# Designing a minibinder against a YceI-like domain, mutation by mutation

What is the target? It is a lipid/polyisoprenoid-binding YceI-like domain-containing protein from Gemmatimonadota, a family known for a barrel that holds greasy molecules.

Target sequence: MRTTYRFALLVPMLAACGTGPLDPGRFALDGAWLGRAYPLELSLQLEQDADNRVTGTGQLRRLEERLETAVSPSDPQALDTISIDTVVTGTVGFGVRGKWDHPSFQLRLTSEGFAGATYDATFIRADSIRGTLQGSGFTSPEIVIVRQSGGG

What is the binder? It is a 79-residue minibinder, and this is the first template.

Starting design: NNENESIGGLPGGLIFKFAMELIKKAKSGKATKEDREMLKKYLRELKNKPIYEEFKEKFKEKYPDLYEEIMKEFEEEEQ

Where does it sit? It covers target strands carrying Leu40, Leu60, Arg61, Arg62, Thr89, Thr91 and Val92, and loops carrying Pro39, Phe114 and Phe138. The site is thus largely greasy, with arginines among the hydrophobic residues. The binder meets it mainly with a loop around Leu10 and with helices 1 and 2.

How far can the answers be trusted? Every structure and binding effect below is a computed prediction, plausible perhaps, but not a measurement.

## L10W and E21D

On the binder, loop residue Leu10 packs against target Pro39, Leu40 and Arg62, while Glu21 on helix 1 lies against Val92. Verdict on L10W plus E21D?

Detrimental, by prediction. The model finds no trustworthy placement for either new side chain. Trp10 may be too bulky for Leu10's place, but Asp21 changes too, so the blame can't be divided. The template stays as it was.

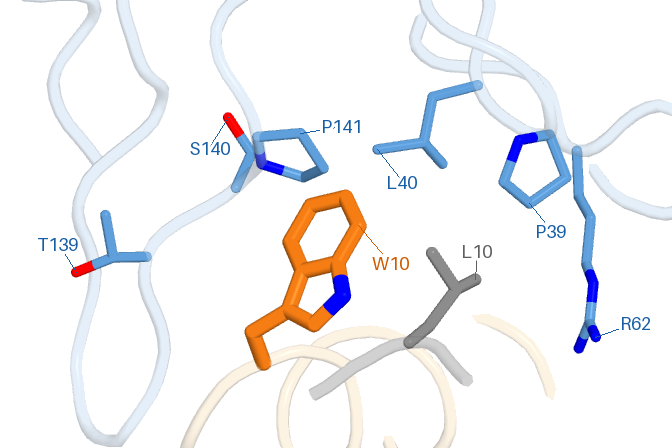
Close-up of L10W laid onto the earlier design's pose, with the old side chain gray, the new one orange and target residues including Pro39, Leu40 and Arg62 blue. Dashes in these pictures mark polar contacts in a single prediction; a bond that most other predictions lack is treated as absent in the text.

## L10I, K33E and M38I

Leu10 again starts on Pro39, Leu40 and Arg62. On helix 2, Met38 packs on Thr89 and Lys33 has no steady contact. Is binding to the target preserved, improved, or reduced following these three mutations?

Improved, the model predicts. Ile10 and Ile38 keep the contacts of the residues they replace, Glu33 still touches nothing steadily, and the unchanged Leu14 gains Phe114. Both isoleucines keep a greasy side chain at the interface, which probably suits it, though no single mutation can be credited. All three join the template.

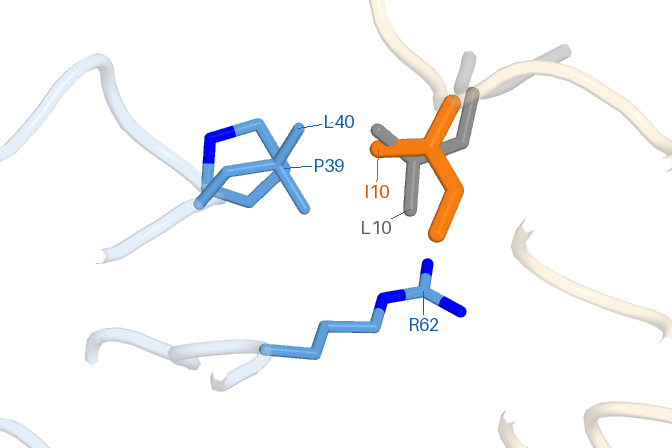
Close-up of L10I with target residues Pro39, Leu40 and Arg62.

## L14A, E21Y and Y42W

Leu14, on helix 1, packs on Leu60, Phe114 and Phe138. Glu21 touches Val92. Tyr42, on helix 2, packs on Arg62 and hydrogen-bonds to the backbone of Thr89. Suppose someone swapped in L14A, E21Y and Y42W. Would that be an upgrade for binding?

No, a large downgrade is predicted. None of the three new residues gets a reliable position. Ala14 offers much less greasy surface than leucine, a likely part of the loss, but the mutations can't be separated. The template doesn't change.

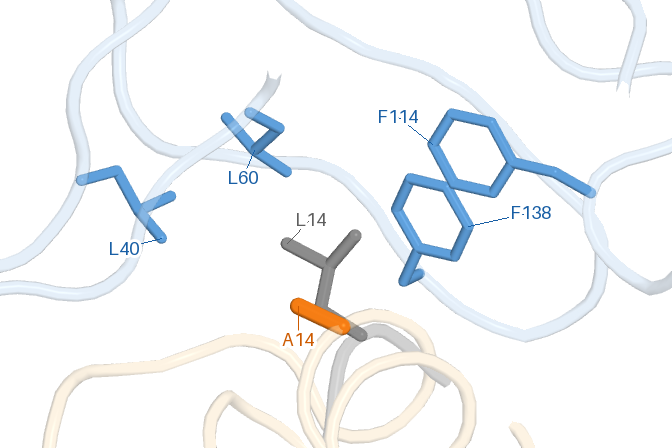
Close-up of L14A laid onto the earlier design's pose, with target residues Leu40, Leu60, Phe114 and Phe138.

## S28D and Y42D

Ser28, on helix 1, has no steady contact. Tyr42 still packs on Arg62 and bonds to Thr89's backbone, while nearby Glu45 forms a salt bridge with Arg62. Is the effect of S28D with Y42D on affinity positive, negative, or null?

Positive, according to the prediction. Asp42 forms its own salt bridge with Arg62, and Glu45 gives its one up. Asp28 remains without a steady contact. An acid at 42 plausibly suits the target's positive arginine. Both mutations are carried forward.

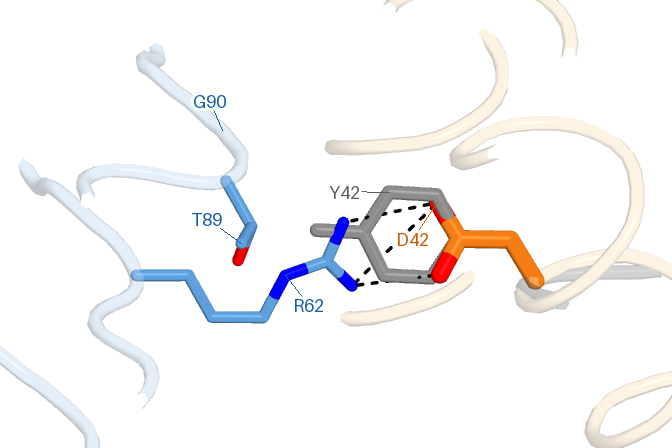
Close-up of Y42D with target residues Arg62, Thr89 and Gly90.

## L14F and I15V

Leu14 now packs on Leu60 and Phe138; its neighbor Ile15 has no steady contact. Verdict on L14F plus I15V?

Detrimental, and strongly so in the model. Phe14 keeps Leu60 and reaches Val92, Phe94 and Ala117, but loses Phe138. The binder shifts: Pro11 gains Leu133 and Gln134, and Glu21 bonds to Thr91's backbone, while Ile10 loses Pro39 and Phe18 loses Leu40 and Arg61. The larger aromatic ring may not fit without this disturbance. The template is kept.

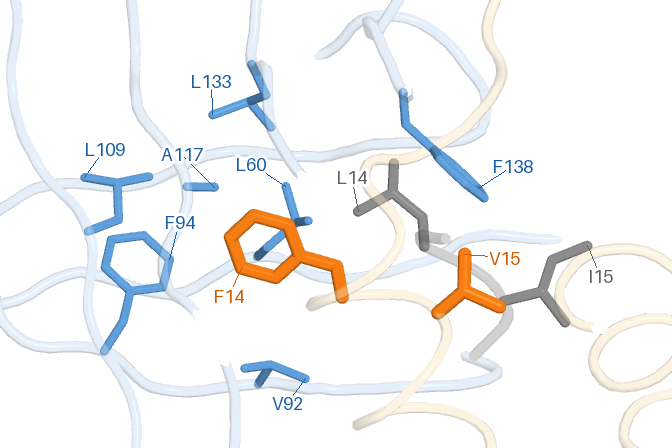
Close-up of L14F and I15V with target residues including Leu60, Val92, Phe94, Ala117 and Phe138.

## E21N, I38V and K41N

Glu21 packs on Val92, Ile38 on Thr89, and Lys41 makes only slight contact with Glu64. Is binding preserved, improved, or reduced following this trio?

Reduced, in the computed ranking. Asn21 hydrogen-bonds to the backbone of Thr91, Val38 still packs on Thr89, and Asn41 loses the slight touch on Glu64. A new hydrogen bond evidently doesn't guarantee a better prediction, and these contacts don't reveal which change costs most. The mutant is set aside.

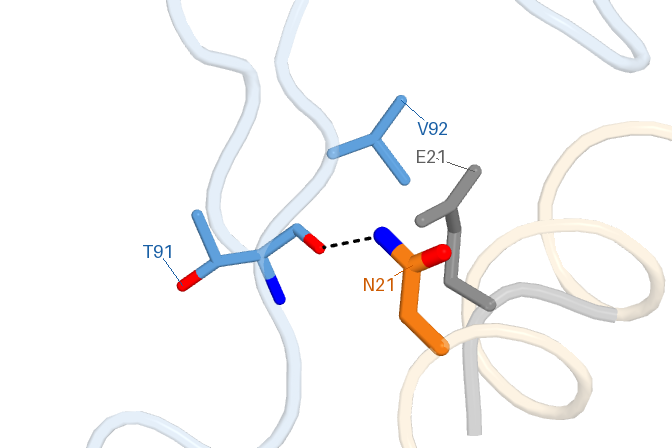
Close-up of E21N with target residues Thr91 and Val92.

## E3A and E21Q

Glu3, in the binder's leading loop, has no steady contact; Glu21 packs on Val92. Suppose someone swapped in E3A and E21Q. Would that be an upgrade?

No, the prediction is a severe downgrade. Gln21 bonds to Thr91's backbone, but the pose moves. Glu34 picks up Arg66, while Leu14 loses Phe138 and Phe18 loses Leu60 and Arg61. The lost greasy contacts probably matter, though why these mutations cause the shift is unclear. The template remains in place.

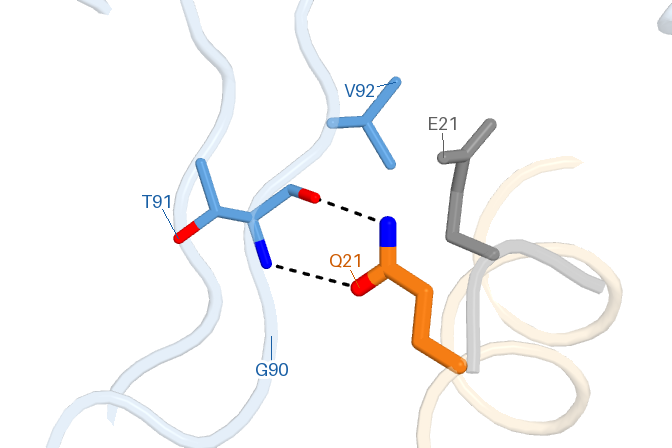
Close-up of E21Q with target residues Gly90, Thr91 and Val92.

## N4D, L14A and I38P

Asn4 touches nothing steadily, Leu14 packs on Leu60 and Phe138, and Ile38 packs on Thr89. Is the effect of this triple mutation on affinity positive, negative, or null?

Negative, with a large predicted loss. The model can't place any of the new residues reliably. Ala14 is small for a greasy contact, and proline tends to disrupt a helix such as the one holding position 38. Either could contribute. Nothing is carried forward.

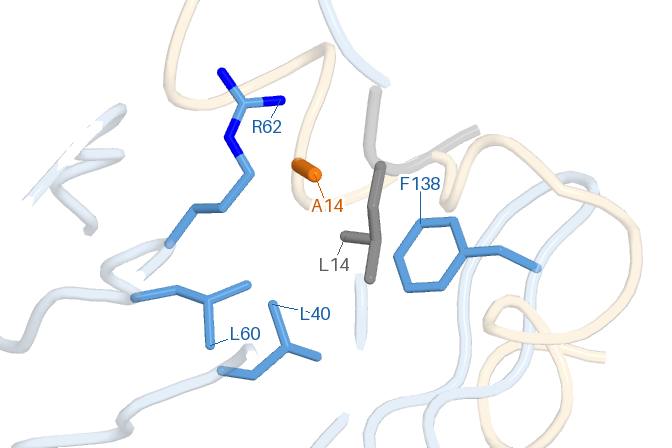
Close-up of L14A laid onto the earlier design's pose, with target residues Leu40, Leu60, Arg62 and Phe138.

## L14R, F16L and D42F

Leu14 packs on Leu60 and Phe138, Phe16 on Phe114, and Asp42 pairs with Arg62. Verdict on L14R, F16L and D42F together?

Detrimental by a wide margin, the model suggests. No dependable pose emerges for the new side chains. Arg14 brings charge to a greasy contact, and Phe42 can't supply the acid that pairs with Arg62; both are plausible costs. The template is untouched.

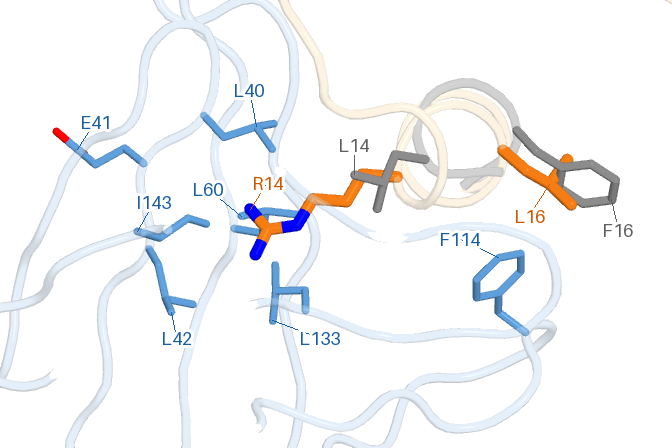
Close-up of F16L and L14R laid onto the earlier design's pose, with target residues including Leu40, Leu60 and Phe114.

## L14K, F16Y and F18Y

Leu14 and Phe16 have the same partners as before. Phe18, also on helix 1, packs broadly over Leu40, Leu60, Arg61, Arg62, Gly90, Thr91 and Val92. Is binding preserved, improved, or reduced following these mutations?

Reduced, and heavily, in the prediction. The new residues have no placement worth reading. Lys14 puts a charge among greasy partners, and Tyr18 adds a polar group to a broad, mostly greasy contact; either may hurt. The previous template stands.

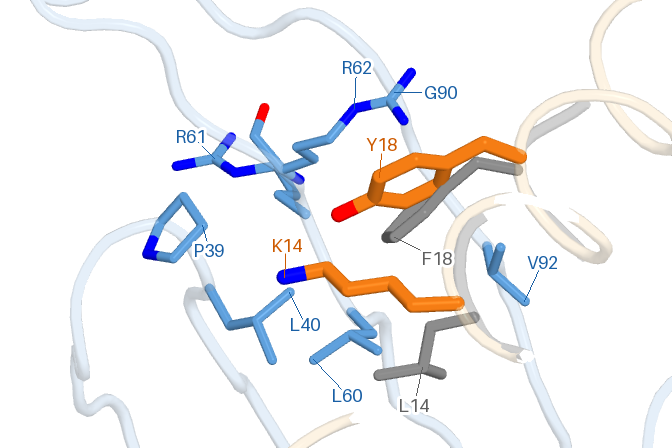
Close-up of F18Y and L14K laid onto the earlier design's pose, with target residues including Leu40, Leu60, Arg62 and Val92.

## I38S and K58R

Ile38 packs on Thr89, and Lys58, on helix 3, lightly touches Gly113. Suppose someone swapped in I38S and K58R. Would that be an upgrade for binding?

No, a downgrade is expected. Ser38 has only faint contact with Arg62 and Thr89, while Arg58 touches Gly113 as lightly as lysine did. The small, polar serine probably gives up useful packing. Neither mutation is kept.

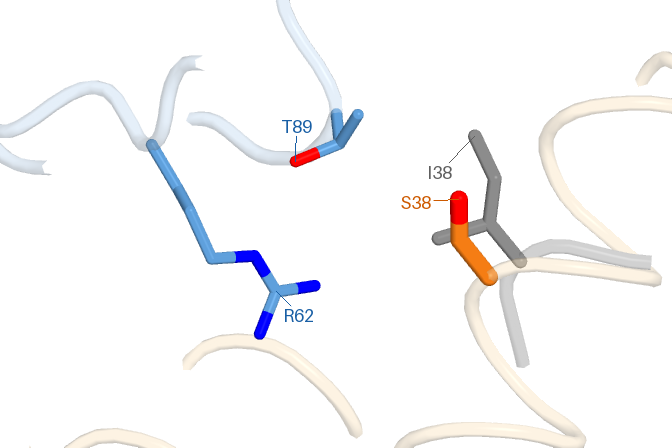
Close-up of I38S with target residues Arg62 and Thr89.

## K17M and E76A

Lys17, on helix 1, packs on Val92 and Phe114 and hydrogen-bonds to the backbone of Glu112. Glu76, on helix 4, has no steady contact. Is the effect of K17M with E76A on affinity positive, negative, or null?

Positive, as modelled. Met17 keeps Val92 and Phe114 but drops the hydrogen bond. Lys62 now bonds to Glu112's backbone instead of forming a salt bridge with that residue, and Leu14 trades Leu60 for Ser140. Ala76 still touches nothing. An uncharged, greasy side chain likely suits Val92 and Phe114 well. Both mutations enter the template.

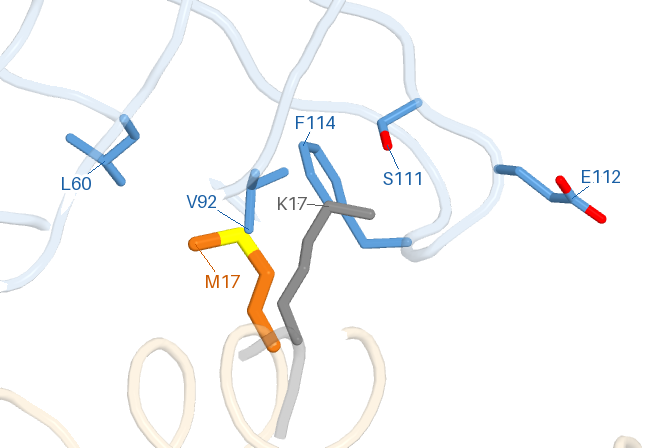
Close-up of K17M with target residues Leu60, Val92, Ser111, Glu112 and Phe114.

## F18L, K24E and D42G

Phe18 retains its broad contact, Lys24 barely meets Glu112, and Asp42 holds its salt bridge with Arg62. Verdict on F18L, K24E and D42G?

Detrimental, with a large predicted drop. The model commits to no position for the replacements. Leu18 lacks the aromatic ring, Glu24 would put negative charge near Glu112, and Gly42 has no acid for Arg62. Any of these could matter. The template is retained.

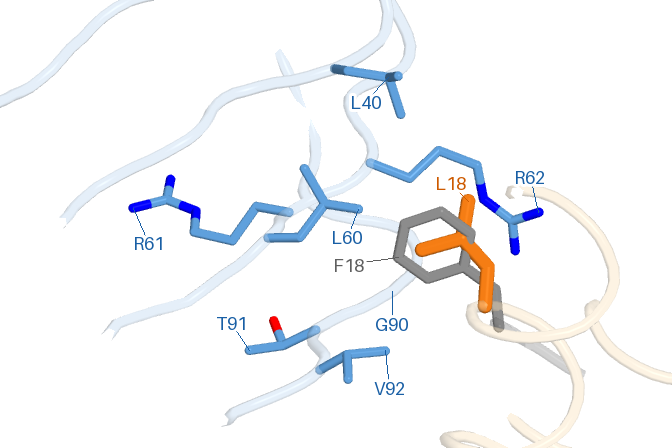
Close-up of F18L laid onto the earlier design's pose, with target residues Leu40, Leu60, Arg61, Arg62, Gly90, Thr91 and Val92.

## I10V and L14R

Ile10 packs on Pro39 and Leu40; Leu14 packs on Phe138 and Ser140. Is binding preserved, improved, or reduced following I10V and L14R?

Reduced, the model indicates. Val10 is left with a glancing touch on Gly137, while Arg14 packs on Leu40 and Phe138. The pose shifts, and Lys62 loses its bond to Glu112's backbone. Charge at position 14 may be part of the problem, but Val10 also loses its packing. The mutant is not adopted.

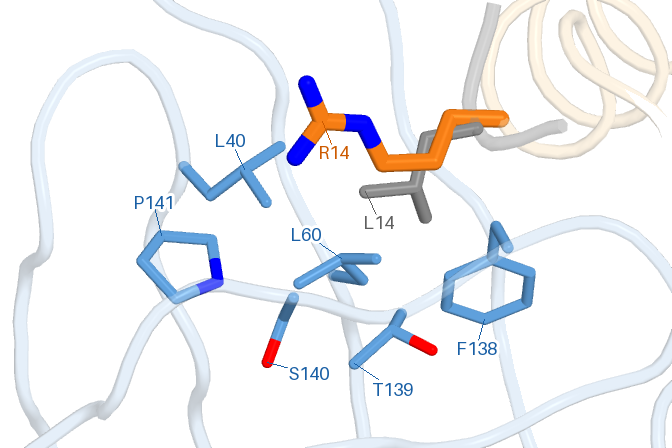
Close-up of L14R with target residues including Leu40, Leu60, Phe138 and Ser140.

## I7L, F16A and Y67F

In the current template, none of these residues has a steady target contact: Ile7 is in the loop, Phe16 on helix 1 and Tyr67 on helix 4. Suppose someone swapped in all three. Would that be an upgrade?

Yes, an upgrade is predicted. Ala16 packs on Phe114, Met17 gains Phe94, and Met20 gains Gly113 and Phe114, although Ile10 loses Leu40. Leu7 and Phe67 stay without steady contacts. The smaller alanine may let helix 1 meet Phe114 better, but the three mutations arrive together. All are carried forward.

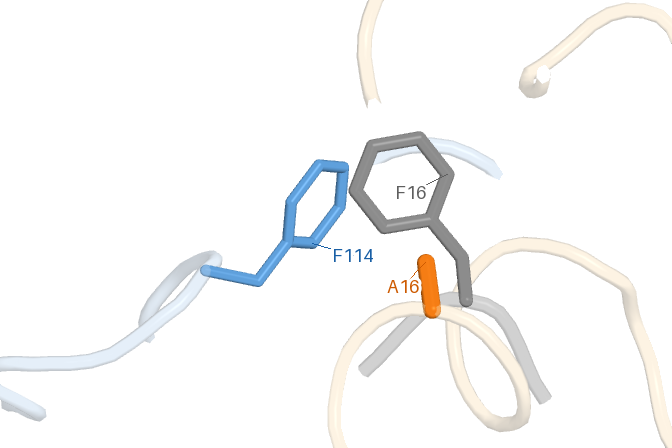
Close-up of F16A with target residue Phe114.

## E3D and L14R

Glu3 has no steady contact, and Leu14 packs on Phe138. Is the effect of E3D with L14R on affinity positive, negative, or null?

Negative, and strongly, by prediction. Arg14 packs on Leu40 and Phe138, yet Ile10 loses Pro39, Pro11 loses Phe138 and Met17 loses Phe94. Asp3 still touches nothing, so suspicion falls mainly on Arg14, whose charge suits greasy surroundings poorly. The template stays.

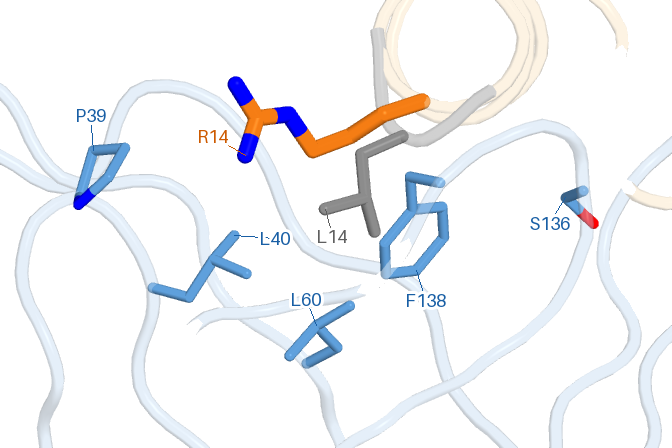
Close-up of L14R with target residues Pro39, Leu40, Leu60, Ser136 and Phe138.

## Which design comes out best?

It is the template formed with I7L, F16A and Y67F, which also carries L10I, K17M, S28D, K33E, M38I, Y42D and E76A. It is predicted to bind far better than the starting design.

Final design: NNENESLGGIPGGLIAMFAMELIKKAKDGKATEEDREILKKDLRELKNKPIYEEFKEKFKEKYPDLFEEIMKEFEAEEQ

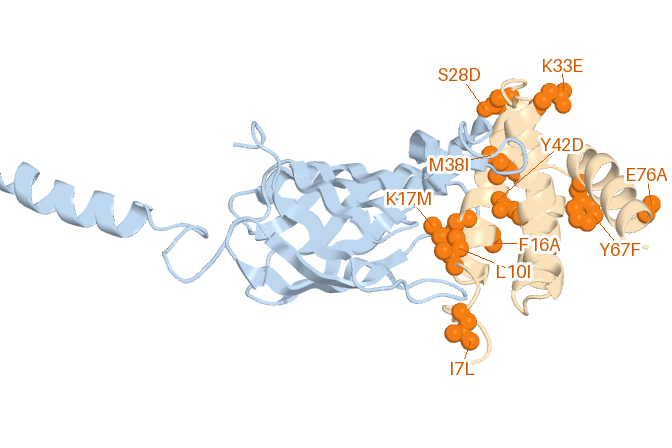
The whole final complex, with the target pale blue, the binder pale orange and the side chains that differ from the start shown as orange spheres.

## What does this target want from a binder?

Which positions carry the interface? Chiefly helix 1. The predictions favor leucine at 14, against Phe138: alanine, phenylalanine, lysine and arginine all appear in mutants that rank lower, though always with company. They also favor phenylalanine at 18, spread over Leu40, Leu60, Arg62 and Val92; tyrosine and leucine fare badly there, again alongside other changes. Methionine at 17 and alanine at 16 look suited to the area around Phe114.

What about the edges? Isoleucine is the favored choice at 10, near Pro39, and at 38, on Thr89. Tryptophan or valine at 10, and valine, serine or proline at 38, all occur in weaker-ranked mutants.

Where does charge help? An acid at 42 can pair with Arg62, and Glu34 pairs with Arg66 in the final model. Lys58 and Lys62 hydrogen-bond to the backbones of Phe114 and Glu112. Glu21 is best left alone: aspartate, asparagine, glutamine and tyrosine all feature in losing combinations, for reasons the contacts don't settle.

What should be avoided? The predictions advise against charge or a change of size at 14, loss of the plain aromatic ring at 18, and loss of the acid at 42. They also caution against judging a mutation by one new contact, since a gained hydrogen bond or a wider reach can come with a poorer overall fit.